The target is the predicted Fe-Mo cluster-binding protein, NifX family, from Hydrogenimonas thermophila.

Target sequence: MIVAVVTNSGKSVSNHIALAKNIAFYEFPKGNLIKIIPNPIMEKIKDNNIKLEKNPSGGRHLKTGKELPKFLAKEGADIFIAKQMGEGMKMNLIDLGIKPCLTQAQTIEDAIGELKCL

Starting minibinder, 67 residues: GKNIQLEVLTEKSKPNSDDELEEIPEKFATPEEALAEGRRRYGDEGLYLAMAFDLETDELVAKELKQ

Backbone model:
């Protein structure tokens, strides 16, 4: 199985999904690192020409919960680990065959070792 | 006038499916003034992303990313 996790350093689980620099991919249960690639949502934020639609009831949206699950499915992820997830993101992940997994762990090693969403 | 809208993500922002930016109700005359208010209100460590939008053109005119 392929486990995806949001990270800045490649060692720690990021506190944020959209603001994480990278997404790391691991083979599970072996635990081998497959790759670390730039977070496409962060790459969108870095684009000076980004256009964001305003929510009538609030600020503009980064659409992380809609866009990131599609990216993860394209990369072949079976499991996505983060410290927090909105309900819409969980539903979009599940619809694409990706199991959402919340963690309290600080390190990726501990998060993978403690996978409880299986 | 004051046509610049500041929107932010901070350490207190709650995650959601779309990562909604928090709209600051005050308007600003310049993008620099808007970003400076974000830094003043939330501090360097508490402000993760600040975006200044020109409400007349609907364009992003400045941003500050703290990573």
């Amino acid at each position: 199985m392929i486990v995806a996790v949001v990270t800045n350093s490649g060692k720690s689980v990021s506190n944020h999904i959209a603001l994480a620099k990278n997404i790391a991919f691991y083979e599970f249960p072996k635990g081998n690192l497959i790759k670390i690639i730039p977070n496409p949502i962060m790459e969108k934020i870095k684009d000076n020409n980004i256009k964001l639609e305003k929510n009538p009831s609030g600020g503009r949206h980064l659409k992380t919960g809609k866009e990131l699950p599609k990216f993860l499915a394209k990369e072949g992820a079976d499991i996505f680990i983060a410290k927090q997830m909105g309900e819409g993101m969980k539903m979009n992940l599940i619809d694409l065959g990706i199991k959402p997994c919340l963690t309290q762990a600080q390190t990726i090693e501990d998060a993978i070792g403690e996978l409880k969403c299986l | 006038g004051k046509n610049i809208q500041l929107e932010v993500l901070t350490e207190k922002s709650k995650p959601n499916s779309d990562d909604e930016l928090e709209e600051i109700p005050e308007k600003f005359a310049t993008p620099e003034e808007a970003l400076a208010e974000g830094r003043r209100r939330y501090g360097d460590e508490g402000l993760y992303l600040a975006m200044a939008f020109d409400l007349e053109t609907d364009e992003l005119v400045a941003k500050e990313l703290k990573q």

Every structure and binding outcome here was predicted by computation, and none was measured.

## Variant 1: K63Q

Binder Lys63, on the third strand, lay against target Lys46 and hydrogen-bonded to Asn48 and the backbones of Ile45 and Lys46. Per the model, binding after K63Q moved downward relative to the start, which remained the working design. The variant could not be placed reliably, but glutamine may have lacked the reach and charge that suit backbone carbonyls.

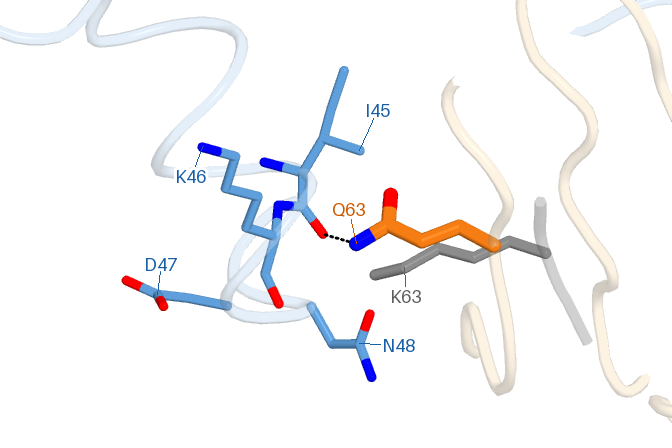
K63Q is shown with the old side chain in gray, the new one in orange, and target Ile45, Lys46, Asp47 and Asn48 in blue. Dashes in these pictures mark polar contacts in a single prediction; the text goes by what most predictions agree on, which may be fewer bonds.

## Variant 2: L49Y

Binder Leu49, on the second strand, rested against target Ile45. When it came to L49Y, predicted binding got far worse. No dependable pose emerged, though a larger, more polar side chain plausibly fitted this hydrophobic contact poorly.

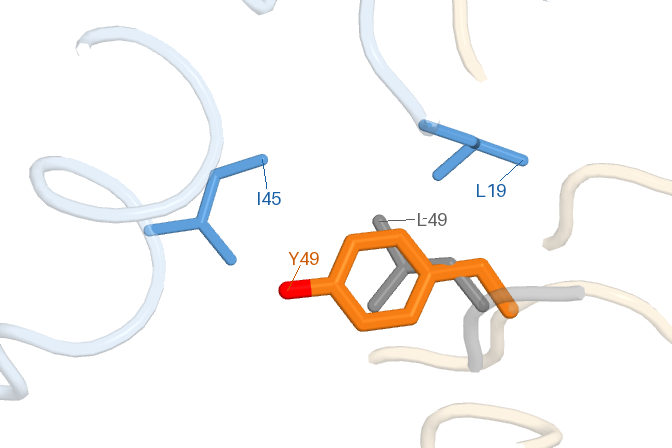
L49Y is shown with target Leu19 and Ile45.

## Variant 3: E7V and K63Y

This variant replaced both binder Lys63 and first-strand Glu7, which touched target Gly59 and held Arg60 through a salt bridge and a hydrogen bond to its backbone. Set against the working design, E7V with K63Y was far inferior in predicted binding. Its placement was uncertain. Losing two charged anchors could explain the drop, but their shares could not be separated.

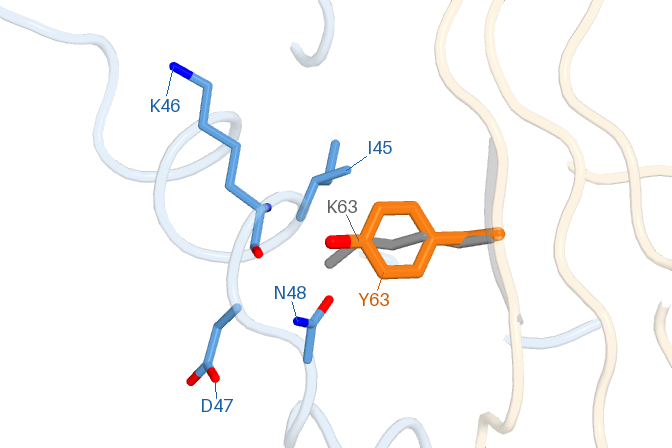
K63Y is laid onto the earlier pose, beside target Ile45, Lys46 and Asn48.

## Variant 4: L55Q

Binder Leu55, in a loop, only grazed target Arg60. In the prediction, L55Q rendered the binder no more or less sticky, and it was not kept. Gln55 found no lasting partner, suggesting a peripheral position, and new hydrogen bonds from binder Asp19 and Glu20 brought no evident benefit.

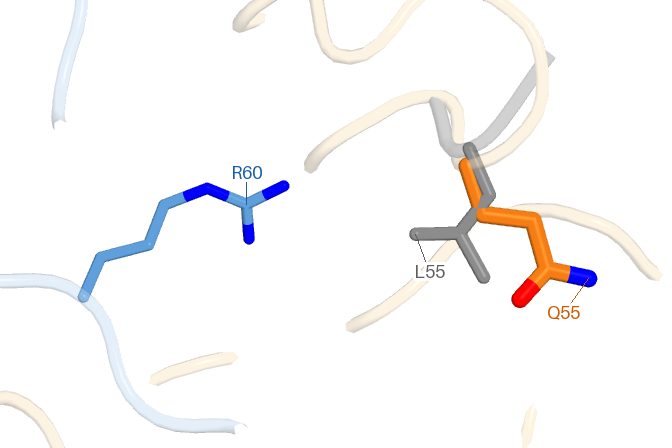
L55Q is shown with target Arg60.

## Variant 5: E20Q and D58L

Binder loop residue Glu20 touched target Gly59 and His61, hydrogen-bonding to the glycine backbone, while third-strand Asp58 formed a salt bridge with target Arg60. In the model, E20Q with D58L appeared to leave binding no better or worse, and neither was retained.

The pose shifted. Gln20 met target Arg60, and Leu58 touched target Lys54 and Leu52, pairing backbones with the latter. Binder Phe53 gained hydrophobic contacts while Glu7 lost some of its hold on target Arg60, so gains and losses may have cancelled.

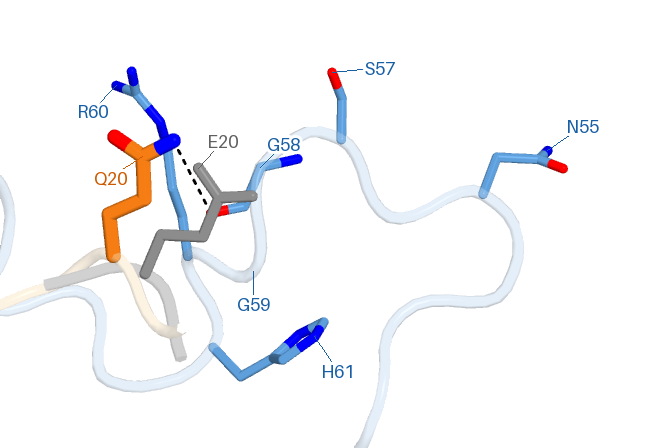
E20Q is shown with target Gly59, Arg60 and His61.

## Variant 6: S17E

Binder Ser17, in a loop, had no persistent target contact. What S17E produced was essentially unaltered predicted binding, so the working design stood. Glu17 paired backbones with target Gly65 and touched Gly88, a gain perhaps offset by binder Leu9 losing contact with target Leu19.

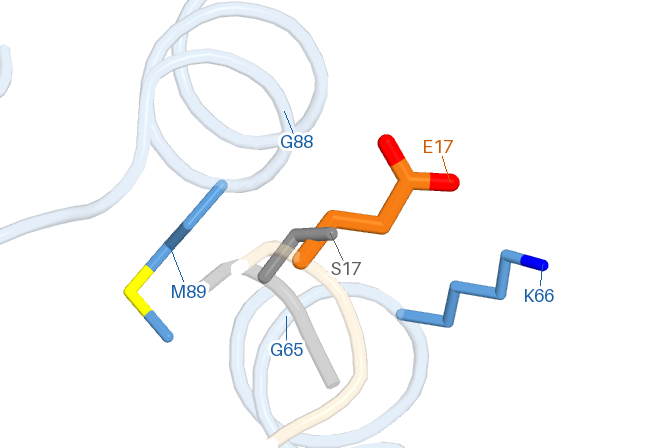
S17E is shown with target Gly65, Lys66, Gly88 and Met89.

## Variant 7: E20Y

E20Y put an aromatic ring where binder Glu20 had met target Gly59 and His61. Per the model, binding moved neither up nor down, and glutamate stayed. Tyr20 kept only the His61 contact while binder Asp18 and Asp19 adjusted their interactions, suggesting that the loop could absorb a change here.

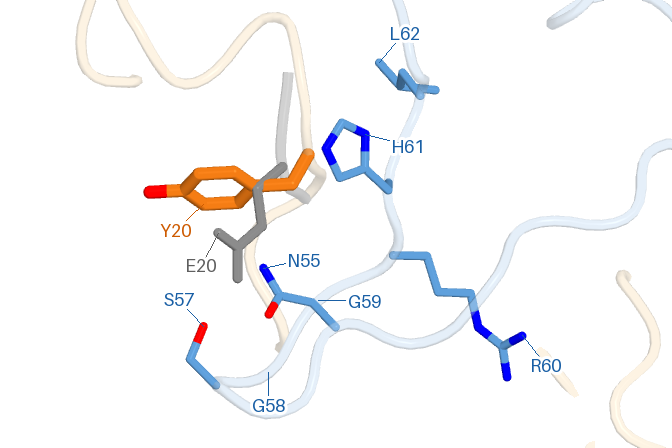
E20Y is shown with target Gly59, Arg60, His61 and Leu62.

## Variant 8: Q67V

The binder's last residue, Gln67, leaned on target Lys21. With Q67V, predicted binding stayed about where it was, and the substitution was dropped. Val67 lay against target Leu19 instead, apparently an even trade.

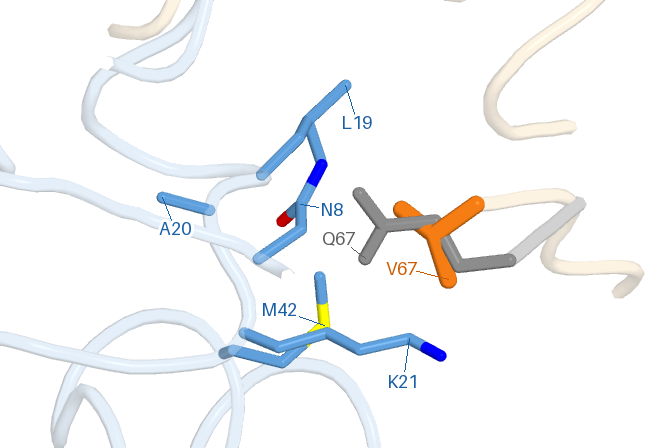
Q67V is shown with target Leu19, Ala20 and Lys21.

## Variant 9: D19Y and E20M

Binder loop residue Asp19 touched target Ala18, Leu62 and Thr64, hydrogen-bonding to the threonine, while its neighbor Glu20 met target Gly59 and His61. Compared with the working design, D19Y with E20M was computed to be inferior. No trustworthy pose resulted. Position 20 had tolerated other substitutions, which cast suspicion on the bulky Tyr19 without isolating it.

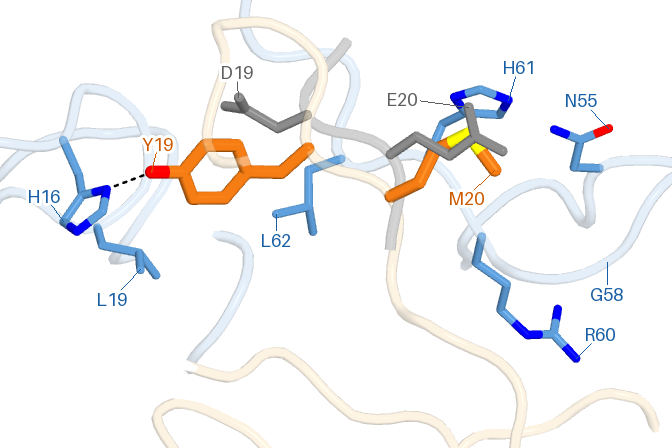
D19Y and E20M are shown with target Arg60, His61 and Leu62.

## Variant 10: L47E

Binder Leu47, in the loop before the second strand, had no stable target partner. In the prediction, L47E rendered the binder far stickier, and this variant became the working design.

Glu47 hydrogen-bonded to target Asn8. Farther away, binder Ser13, Pro15 and Ser17 gained contacts with target His16, Met85 and Gly65, respectively, while binder Tyr48 left target His16 and Leu19. A carboxylate can accept hydrogen bonds that leucine cannot, and this may have helped reseat the binder with its long loop better engaged.

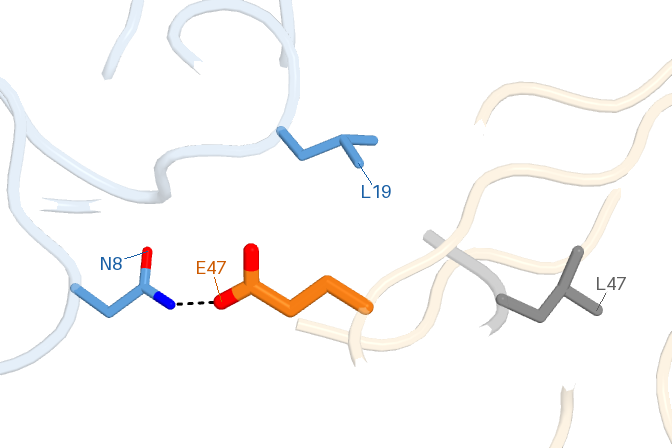
L47E is shown near target Asn8 and Leu19, with the old binder laid onto the new pose.

## Variant 11: T10Y

Binder Thr10, on the first strand, only brushed target His16 and Leu19. In the model, T10Y appeared to leave the binder worse at binding, and it was discarded. Tyr10 made a backbone hydrogen bond to target His16, but the newly gained contacts of binder Ser13, Pro15 and Ser17 disappeared. The large ring may have unsettled that loop.

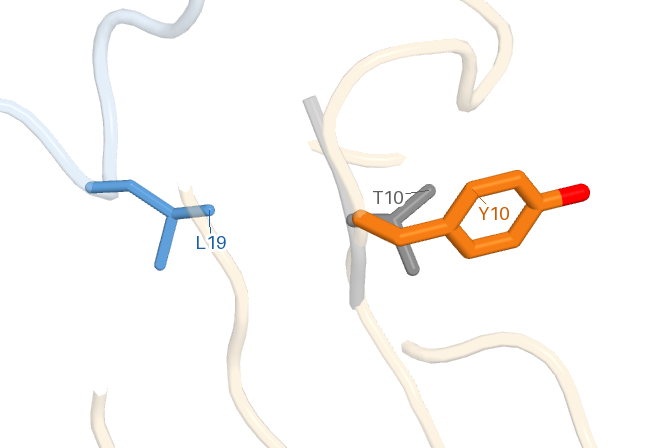
T10Y is shown with target Leu19.

## Variant 12: S17E and E59V

Binder Ser17 now paired backbones with target Gly65 and touched Gly88, whereas binder Glu59, on the third strand, made no consistent contact. What S17E with E59V produced was tighter predicted binding, and both entered the working design.

Glu17 added a backbone pairing with target Lys66 and a hydrogen bond to Asn92. Val59 nestled against target Asn49, Ile50 and Lys51, and binder Leu60 paired backbones with the first two. Valine favors extended strands and may have encouraged this pairing. S17E alone had been neutral, but that was before L47E, so neither substitution could take sole credit.

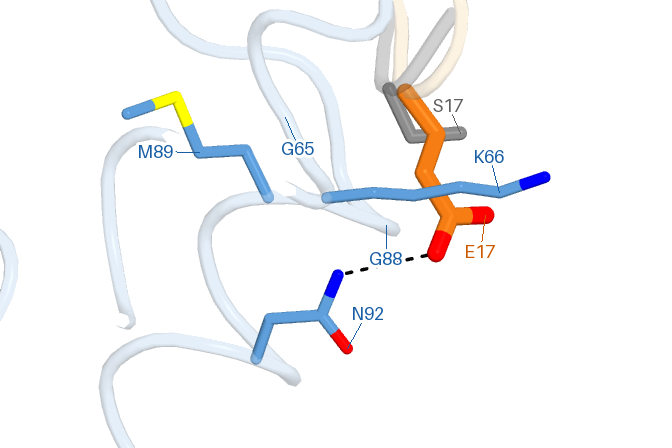
S17E is shown with target Gly65, Lys66, Gly88 and Asn92.

## Variant 13: G46I

Binder Gly46, in the loop beside Glu47, had no regular contact with the target. Per the model, binding after G46I moved upward, and the substitution was carried forward. Ile46 only skimmed target Asn15, too little to explain the gain. Binder Lys14 picked up target Met85 and Gly86, and binder Asp19 settled against target Leu62, so replacing a flexible glycine may have acted indirectly.

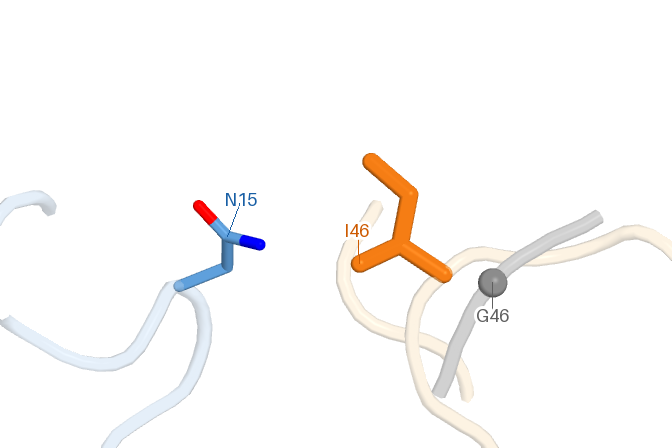
G46I is shown with target Asn15.

## Variant 14: D19N

Binder Asp19 lay against target Leu62 and Thr64, pairing backbones with the former and hydrogen-bonding to the latter. When it came to D19N, predicted binding got worse, and aspartate stayed. Asn19 moved to target Asn55, Ser57 and Gly59, and binder Lys14 lost its new contacts. Since the two side chains are similar in size, the carboxylate probably helped position the loop.

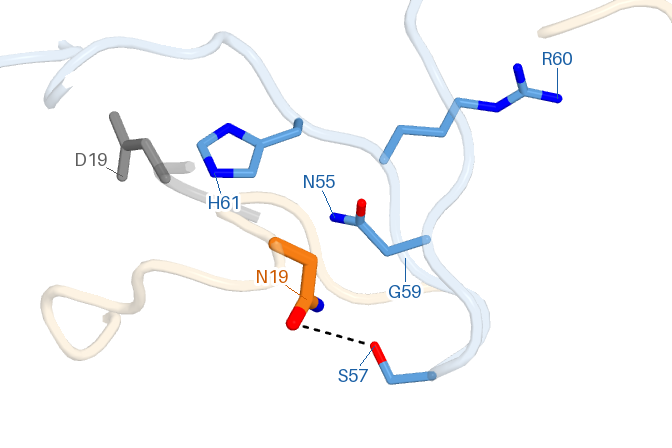
D19N is shown near target Asn55, Ser57 and Gly59, with the old binder laid onto the new pose.

## Variant 15: E11R and E17N

In the binder's long loop, Glu11 touched target Asn15 and made a backbone hydrogen bond to Gln84, while Glu17 engaged target Gly65, Lys66 and Gly88. Against the working design, E11R with E17N was far inferior in modeled binding and was rejected. Arg11 made only glancing contacts, Asn17 had no steady partner, and binder Lys14 and Pro15 lost contacts too. A less acidic loop may have suited this lysine-bearing surface poorly, though either substitution could have been responsible.

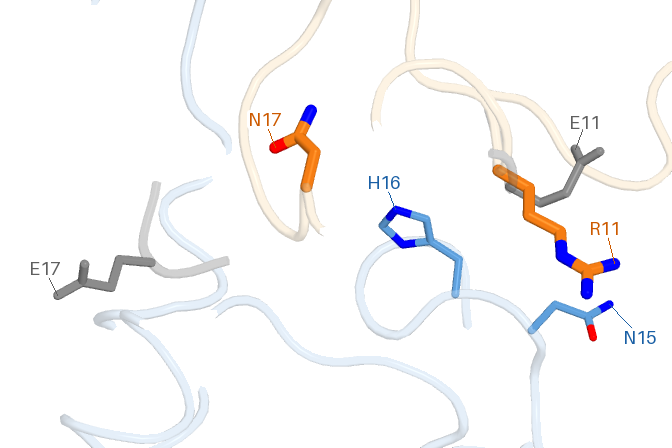
E11R and E17N are shown with target Asn15 and His16, the old binder laid onto the new pose.

## Variant 16: V59A

Binder Val59 sat against target Asn49, Ile50 and Lys51. In the prediction, V59A rendered the binder less sticky, so valine remained. Ala59 kept none of those contacts, and binder Phe53 lost target Leu52. This single substitution suggested that valine's bulk or strand preference mattered.

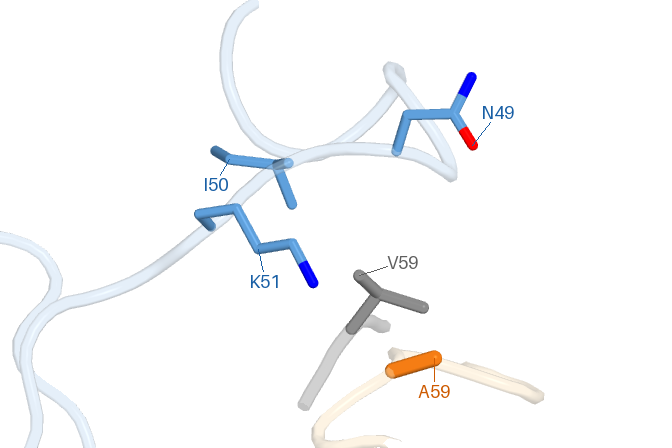
V59A is shown with target Asn49, Ile50 and Lys51.

## Variant 17: L65F

Binder Leu65, on the third strand, touched target Met42. In the model, L65F appeared to leave the binder worse at binding, and leucine was kept. Phe65 reached target Ile45 as well as Met42, while binder Asp19 lost its packing against target Leu62. These contacts did not clearly explain the decline.

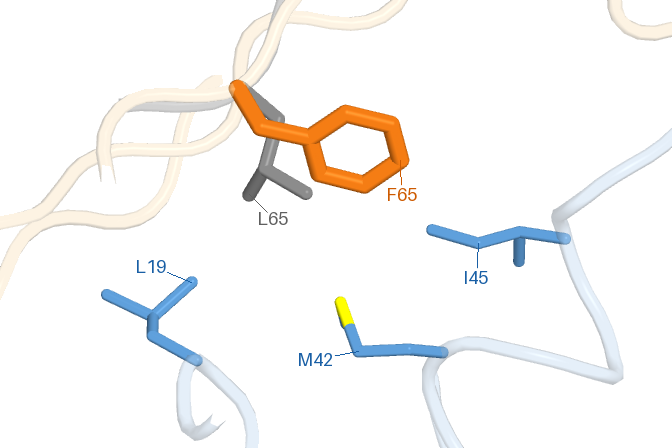
L65F is shown with target Leu19, Met42 and Ile45.

## The final design and the target's preferences

The best design carried S17E, G46I, L47E and E59V. It was predicted to bind far better than the start, with a confidently modeled interface.

Final sequence: GKNIQLEVLTEKSKPNEDDELEEIPEKFATPEEALAEGRRRYGDEIEYLAMAFDLETDVLVAKELKQ

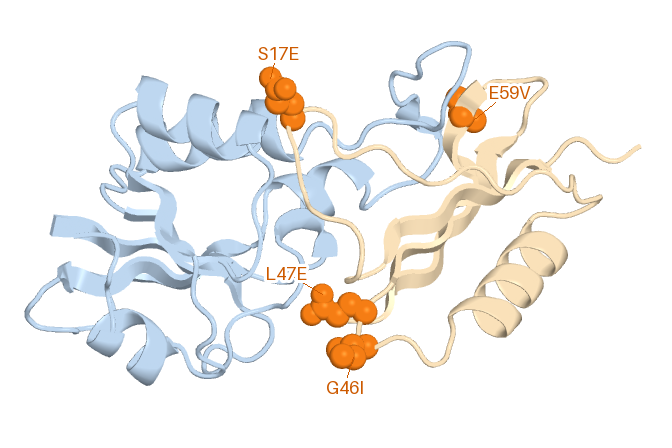
The final complex is shown with the target in pale blue, the binder in pale orange, and side chains that differ from the start as orange spheres.

The predictions favored an acidic long loop on the binder, with Glu11 by target Asn15, Glu17 by target Gly65 and Lys66, and Asp19 by target Leu62 and Thr64. Many of its hydrogen bonds used the backbone, so loop shape probably mattered alongside charge. Near target Asn15, they favored glutamate over leucine at binder position 47 and isoleucine over glycine at 46.

On the binder's strands, the predictions favored medium-sized aliphatic side chains: Leu49 against target Leu19 and Ile45, Val59 along target Asn49 to Lys51, and Leu65 against target Met42. Binder Met51 and Phe53 covered target Leu52. Charged residues supplied further anchors, with binder Glu7 and Asp58 bridging to target Arg60, binder Glu23 to target Lys54, and binder Lys63 bonding to the target backbone at Ile45 and Lys46.

Binder positions 20, 55 and 67 tolerated some change. The predictions argued against tyrosine at 10 or 49, phenylalanine at 65, shrinking Val59, or removing the charge of Asp19 or Lys63.